Student: How does a nanobody grip a mostly helical surface where long, positively charged side chains lie among nonpolar patches? That is the problem posed by this site on a GrpB family protein from Actinomycetes.

The target sequence, possibly one domain of the protein, is: MHLREAGGPNVRFALLFRDHLRADDTARCSWGAFKRRLAQSVPDLADYGQIKAPATEVLMGTAELWAAETGWRVPEA

The starting nanobody is: QLQLVESGGGLVQAGGSMRLSCAASRNIDDYIMGWHRQAPGKQRELVAKIIDGSPNYADSVKGRFTISRDNTKNTVYLQMNSLKVEDTAVYYCAAEELFSTDYYWGQGTQVTVSS

The two are predicted to dock like this:
């Protein structure tokens, strides 16, 4: 789960993560490979989520750099 | 867009068995497939998941439930044995796409275990 699991809106976070993965093949393929290996290697369902959450935060740091570089902003509704 | 359709639910006596099926509208090779359940008045909980041939289970169902998949039929199964009244819930099939943030849900199938 994301860092805001306990509360607060995560709309910007979710859309930025989605759009970064759509735009960056390396980020997308690496994320998929990570999740596949994590799900295969971690038998406890809670541990899968607990490990994935901080990995999401690491990737989000890269997504914020991508947003700054490309001028990405939250799409209008 | 992935569509998921669950089937196989119904009424069963405690100690009995039931098999749920989830048919996907396309190939599921690149998805982590799972089953969740939601009992009345409770939050939805993940029960089992599978990627490739590697299943994982919640503690409450280990040894009683088996998740499996048949990629040639784009179908995921949940075999539920030794059913207990507390297994009564709506069971939802879910798919987490590996190469995106997309997550898809079925509409659910009711499982009712009577004592």
């Amino acid at each position: 789960m994301h860092l805001r699991e306990a509360g607060g809106p995560n709309v910007r976070f979710a859309l930025l993560f989605r759009d970064h993965l759509r735009a960056d093949d390396t980020a997308r393929c690496s994320w998929g490979a990570f999740k596949r290996r994590l799900a295969q290697s971690v038998p406890d369902l809670a541990d899968y989520g607990q490990i994935k959450a901080p990995a999401t935060e690491v990737l989000m740091g890269t997504a914020e750099l991508w947003a700054a570089e490309t001028g990405w902003r939250v799409p209008e509704a | 867009q992935l569509q998921l359709v669950e089937s196989g639910g119904g009424l069963v006596q405690a100690g009995g068995s039931m098999r749920l099926s989830c048919a996907a509208s396309r190939n599921i090779d690149d998805y982590i497939m799972g089953w969740h359940r939601q009992a009345p008045g409770k939050q939805r909980e993940l029960v089992a998941k599978i990627i490739d041939g590697s299943p994982n289970y919640a503690d409450s169902v280990k040894g009683r439930f088996t998740i499996s998949r048949d990629n040639t039929k784009n179908t995921v199964y949940l075999q539920m044995n030794s059913l207990k009244v507390e297994d009564t819930a709506v069971y939802y099939c879910a798919a987490e796409e590996l190469f995106s943030t997309d997550y898809y849900w079925g509409q659910g199938t009711q499982v009712t275990v009577s004592s």

Tutor: It has to accommodate both charge and shape. Every structure and binding outcome here is computed, not measured. With each chain numbered sequentially, binder D30, D52 and E96 form salt bridges among target K35, R36 and K52. The binder's CDR2 loop covers the region from target R36 to L45, while CDR3 reaches across to target F17.

Student: The first step is Y57->W + L98->Q. Binder Y57 has no lasting contact, and L98 in CDR3 rests against target K35 and R36. What happens?

Tutor: Predicted binding is far weaker, and no reliable bound arrangement emerges. Lysine and arginine have nonpolar stems that may suit leucine better than polar glutamine, but either substitution could be responsible.

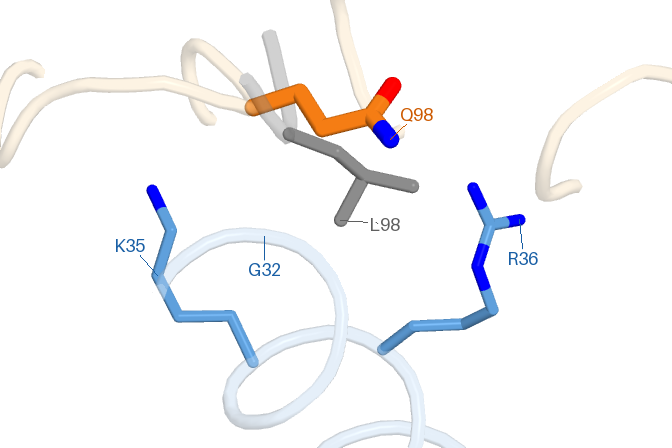
Binder L98->Q is shown with the old side chain gray, the new one orange, and target G32, K35 and R36 blue. Here and below, any dashes link polar atoms that lie close in one sampled model; the text follows the consensus of the predictions, so the two can differ.

Student: What about L98->Y alone, beside the same target K35 and R36?

Tutor: It ranks far worse than the start, and the binder's placement becomes uncertain. A rigid aromatic ring probably fits poorly where leucine nestles against the helix.

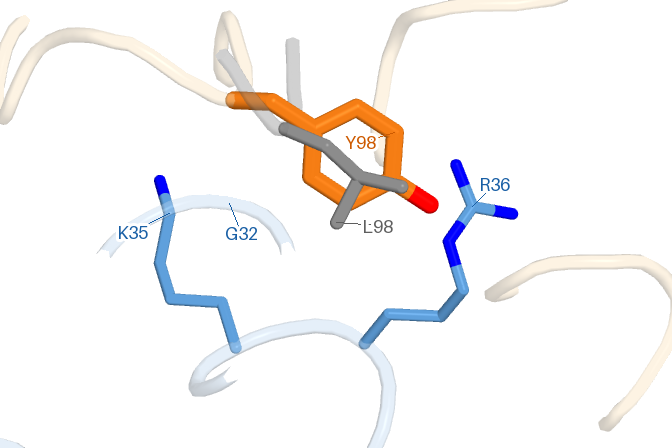
Binder L98->Y is shown beside target G32, K35 and R36.

Student: Next door, binder F99 lies against target R28, C29 and G32. How does F99->Y fare?

Tutor: Computed binding is about the same, so the start remains the best design so far. Tyrosine keeps those contacts, suggesting room for its hydroxyl. Elsewhere, binder I32 loses touch with target A39, and binder E96 loses its hydrogen bond to target Y48, at no evident net cost.

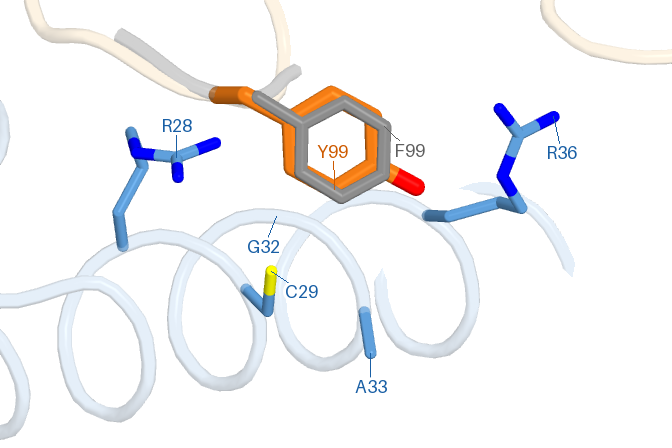
Binder F99->Y is shown with target R28, C29 and G32.

Student: And A58->P + F99->Y? That pairs the same ring change with one at binder A58, a CDR2 residue without a stable contact.

Tutor: Again the ranking hardly moves, and neither is kept. Proline reaches target L45 and tyrosine holds the ring's contacts, while binder S54 leaves target Q40. A new contact need not bring a net gain.

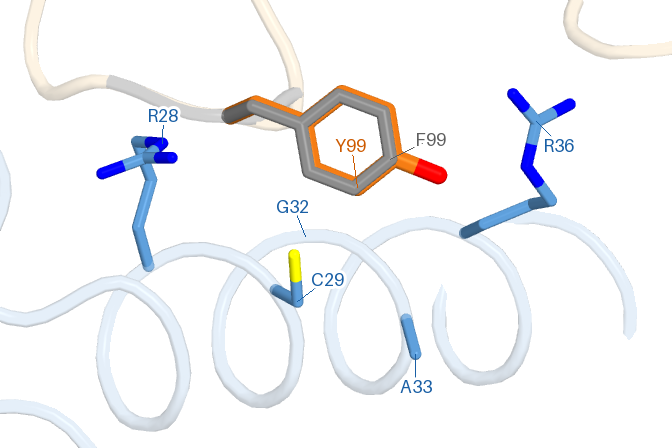
The F99->Y part of this pair appears near target R28, C29 and G32.

Student: In CDR1, binder I32 touches target A39 and Y48, while T101 in CDR3 touches target F17. What does I32->N + T101->I do?

Tutor: That makes a far poorer predicted binder, with no dependable pose. Putting an amide against a largely nonpolar patch may be costly, though this pair alone cannot assign the blame.

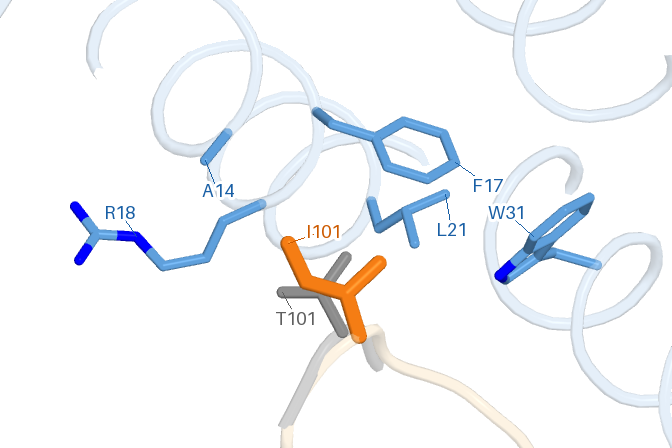
Binder T101->I is laid onto the earlier pose near target A14, F17 and L21.

Student: Consider K49->L + L98->W. Binder K49 in CDR2 leans on target L45, and binder L98 on target K35 and R36.

Tutor: Computed binding goes down sharply, leaving no trustworthy contacts to read. Tryptophan may be too bulky, as tyrosine seems to be there, but losing the lysine could also matter.

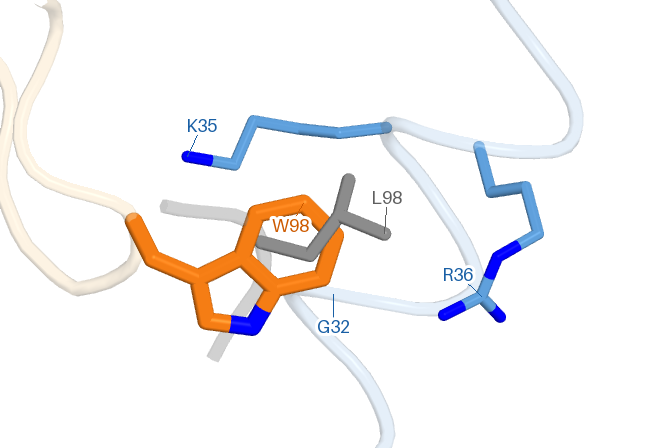
Binder L98->W is shown against target G32, K35 and R36.

Student: What of K49->R + D52->N? Besides the lysine's contact with target L45, this involves binder D52, which forms a salt bridge with target R36 and a hydrogen bond with target Q40.

Tutor: It ranks worse, so the start stands. Arginine hydrogen-bonds to the backbone of target V42 and lies against L45 and Y48. However, asparagine only grazes target R36 and Q40, and binder S54 loses its contact with that glutamine. The lost charge pair plausibly outweighs whatever arginine adds.

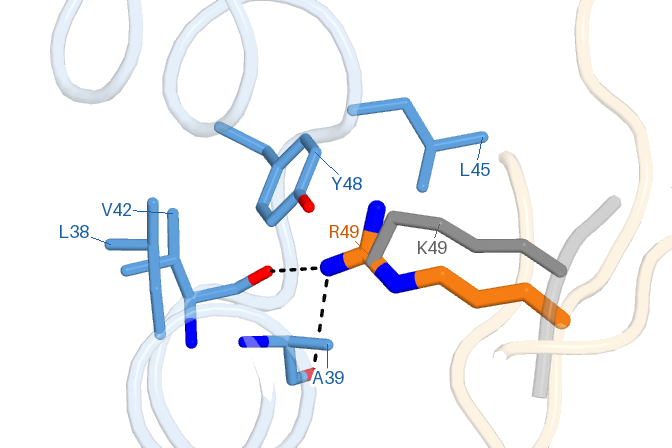
Binder K49->R is shown among target V42, L45 and Y48.

Student: How does T101->I do by itself, where threonine meets target F17?

Tutor: Predicted binding is stronger, and this becomes the best design so far. Isoleucine touches target A14 as well as F17, and binder S100 gains a backbone hydrogen bond to target W31. A larger, wholly nonpolar side chain probably covers this patch better. It also points to I32->N as the likely problem in the earlier pair.

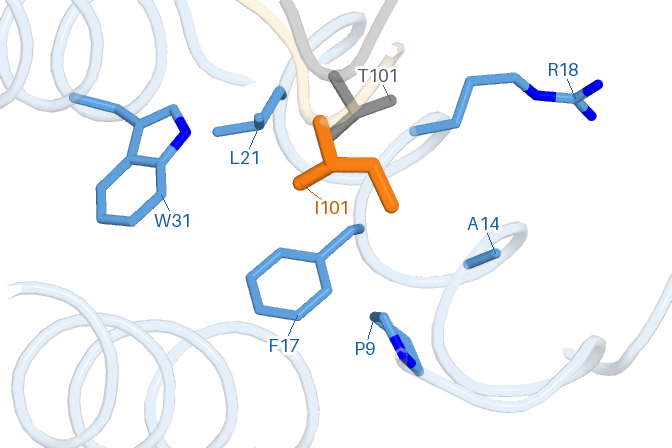
Binder T101->I is shown with target A14, F17 and W31.

Student: With I101 carried forward, what about Y57->W + L98->D? Binder Y57 now brushes target L45, and binder L98 still meets target K35 and R36.

Tutor: The design ranks far worse and has no well-defined placement. Aspartate might look attractive beside positive residues, but it is short and probably cannot replace leucine's packing along their stems. The tryptophan's share is unresolved.

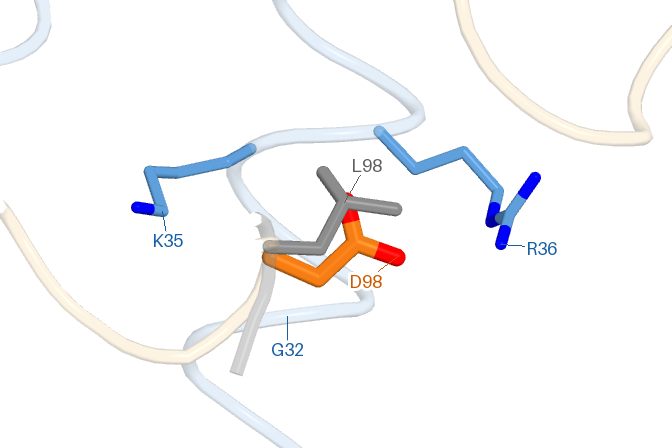
Binder L98->D is overlaid on the earlier pose beside target G32, K35 and R36.

Student: And I32->E, at the binder's contact with target A39 and Y48?

Tutor: Predicted binding is much weaker, with no convincing complex. Burying a carboxylate against a methyl group and an aromatic ring likely costs favorable interactions with water, even with positive charges nearby.

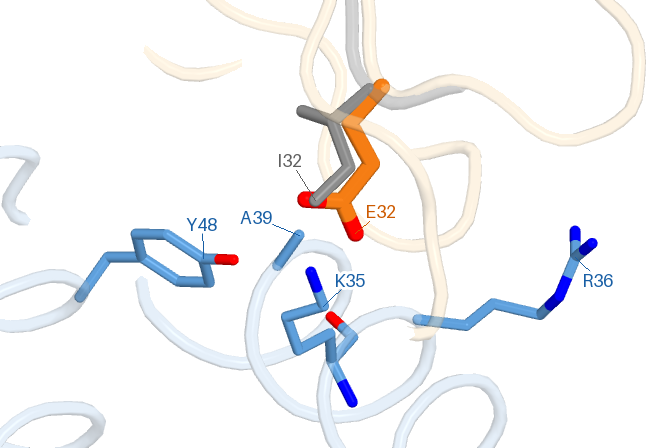
Binder I32->E is placed on the earlier pose near target K35, R36, A39 and Y48.

Student: Take I32->Y + N56->I. The binder's isoleucine sits on target A39 and Y48, and its N56 in CDR2 hydrogen-bonds to the backbone of target V42.

Tutor: This is a much poorer predicted binder, and its position is unsettled. Tyrosine may crowd the patch, and an isoleucine side chain cannot make asparagine's hydrogen bond. Either could account for the result.

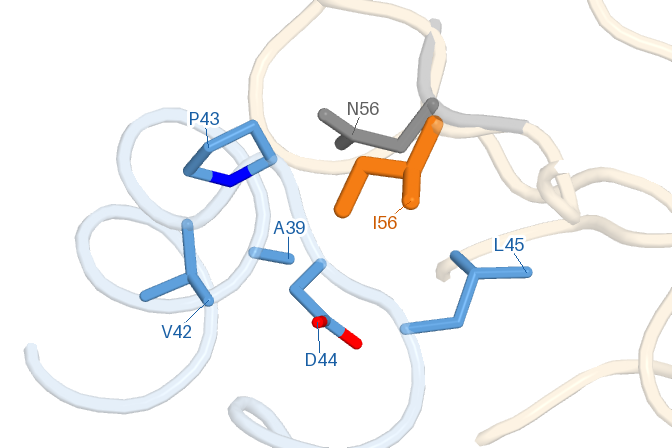
Binder N56->I is laid onto the earlier pose by target V42, P43 and L45.

Student: What follows from D52->W + E96->D? Binder D52 engages target R36 and Q40. Binder E96 in CDR3 forms salt bridges with target K35 and K52, and both touches and hydrogen-bonds to target Y48.

Tutor: Computed binding goes far down, and no pose is credible. Tryptophan removes one negative charge, while aspartate keeps the other but shortens its reach. Both sets of salt bridges may suffer.

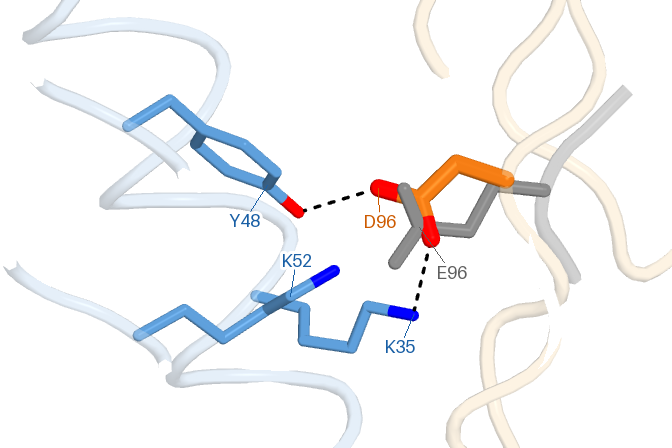
Binder E96->D is shown with target K35, Y48 and K52.

Student: How about D29->S + L98->V? Binder D29 in CDR1 only skims target R36, while binder L98 lies along target K35 and R36.

Tutor: It ranks worse. Serine makes a backbone hydrogen bond to target R36. Valine touches target G32 and R36 but misses K35, and binder I32 loses target Y48. Valine may be nonpolar enough to preserve the pose yet too short to fill leucine's place, although its effect is not isolated.

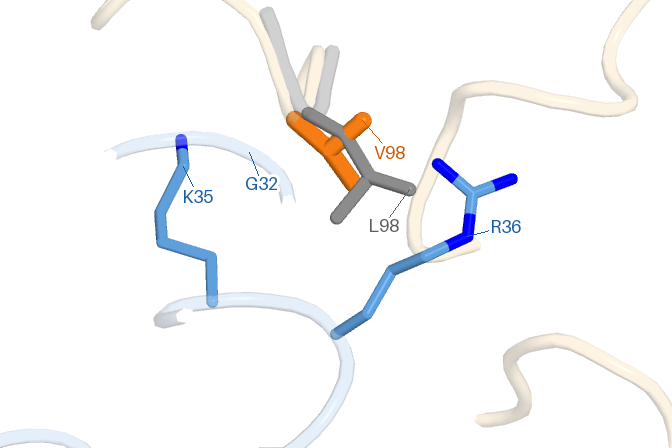
Binder L98->V is shown next to target G32, K35 and R36.

Student: What does N56->G + L98->Y give, changing the binder's hydrogen-bond partner for target V42 and its contact with target K35 and R36?

Tutor: Predicted binding is far weaker, without a reliable pose. L98->Y alone has that effect on the starting design, so this says little about glycine.

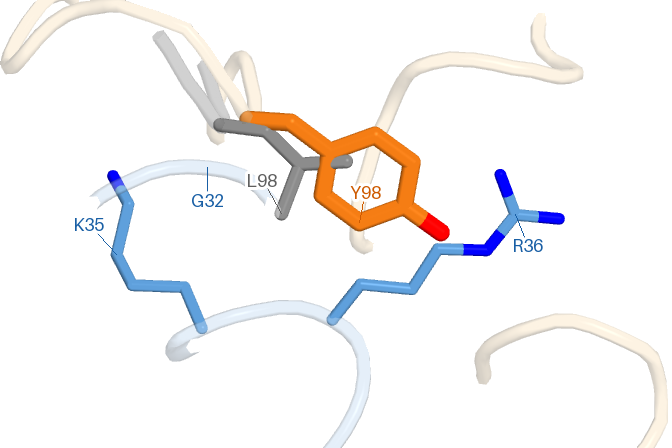
The L98->Y part of this pair appears with target G32, K35 and R36.

Student: And E97->W + L98->W? Binder E97 makes a backbone hydrogen bond to target K35, next to the leucine's contacts with target K35 and R36.

Tutor: The pair ranks far worse, and the binder cannot be placed with confidence. Adjacent bulky rings may crowd the helix or reshape CDR3. The best design so far still carries only T101->I.

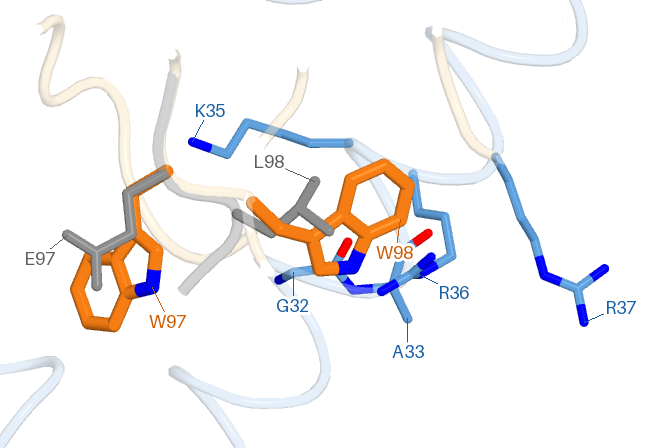
Binder E97->W + L98->W is overlaid on the earlier pose near target G32, K35 and R36.

Student: In CDR2, binder I51 touches target A39 and Q40, and binder S54 touches target Q40. What about I51->V + S54->T?

Tutor: Computed binding goes up, and both substitutions are kept. Valine and threonine have the same partners as before, while binder K49 loses a hydrogen bond to the backbone of target A39. The contacts do not explain the gain, and neither substitution can take sole credit.

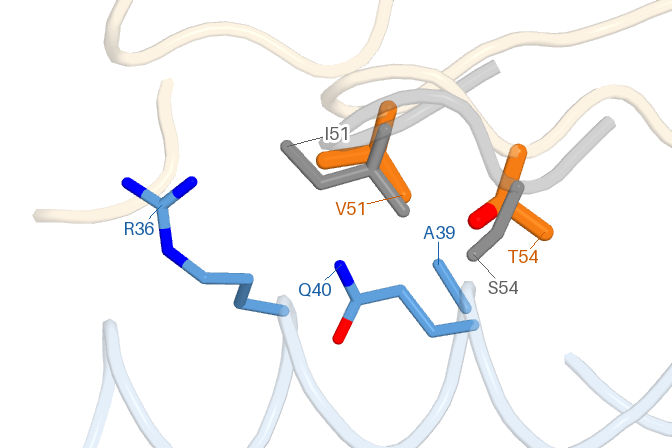
Binder I51->V + S54->T is shown with target R36, A39 and Q40.

Student: From there, what does G53->S + F99->Y do? Binder G53 in CDR2 has no persistent contact, and F99 rests on target R28, C29 and G32.

Tutor: It gives a better predicted binder, and both are carried forward. Serine makes no lasting contact, and tyrosine keeps the ring's partners. Since F99->Y makes little difference in the starting design, serine may help by restraining its loop, but it is never tried alone and the background has changed.

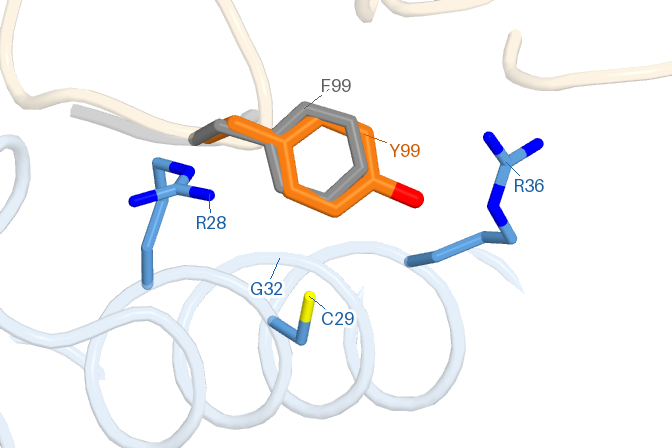
Binder F99->Y is drawn beside target R28, C29, G32 and R36.

Student: What happens with I32->S, where the binder's isoleucine meets target A39 and Y48?

Tutor: It ranks far worse and is not kept. Serine has no stable contact, and binder V51, D52 and T54 all lose their hold on target Q40. Binder V51 now touches target R36, binder N56 touches target L45, and binder D59 comes near the like-charged target D44. Removing a nonpolar anchor seems to let the interface slip.

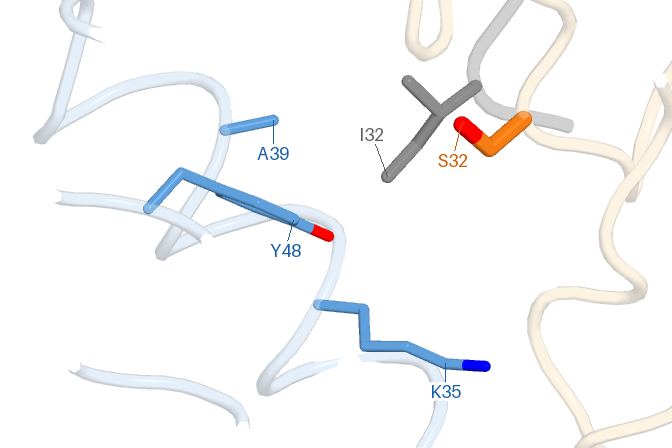
Binder I32->S is shown with target K35, A39 and Y48.

Student: Which design is best overall?

Tutor: The one carrying I51->V + G53->S + S54->T + F99->Y + T101->I. It ranks far better than the start, and its interface is predicted with confidence.

Its sequence is: QLQLVESGGGLVQAGGSMRLSCAASRNIDDYIMGWHRQAPGKQRELVAKIVDSTPNYADSVKGRFTISRDNTKNTVYLQMNSLKVEDTAVYYCAAEELYSIDYYWGQGTQVTVSS

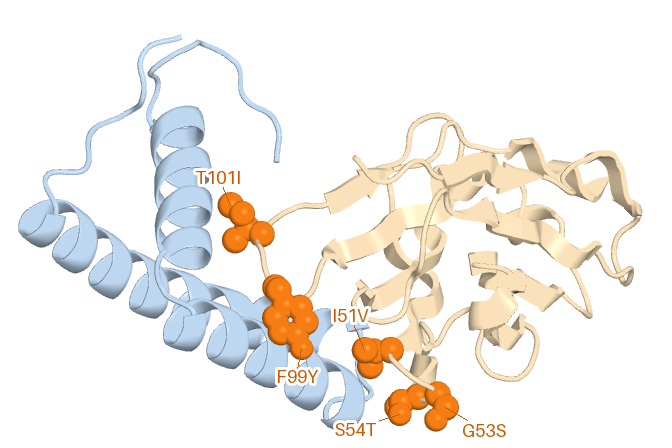
The whole final complex shows the target in pale blue and the binder in pale orange, with side chains that differ from the start as orange spheres.

Student: So what does this target want from a binder?

Tutor: The predictions favor medium-sized aliphatic side chains at the nonpolar contacts: binder I32 on target A39 and Y48, binder L98 along target K35 and R36, and binder I101 on target F13, A14 and F17. Around these, the favored design keeps acids that reach the positive charges, with binder D30 and D52 pairing with target R36, and binder E96 with target K35 and K52.

Either phenylalanine or tyrosine suits binder position 99, and V51 with T54 is favored as a pair beside target Q40. The predictions argue against polar or charged replacements at binder position 32 and aromatic rings at 98. Less certainly, because those substitutions come in pairs, they also discourage a shorter or polar residue at 98, removing the charge at 52, and shortening the acid at 96.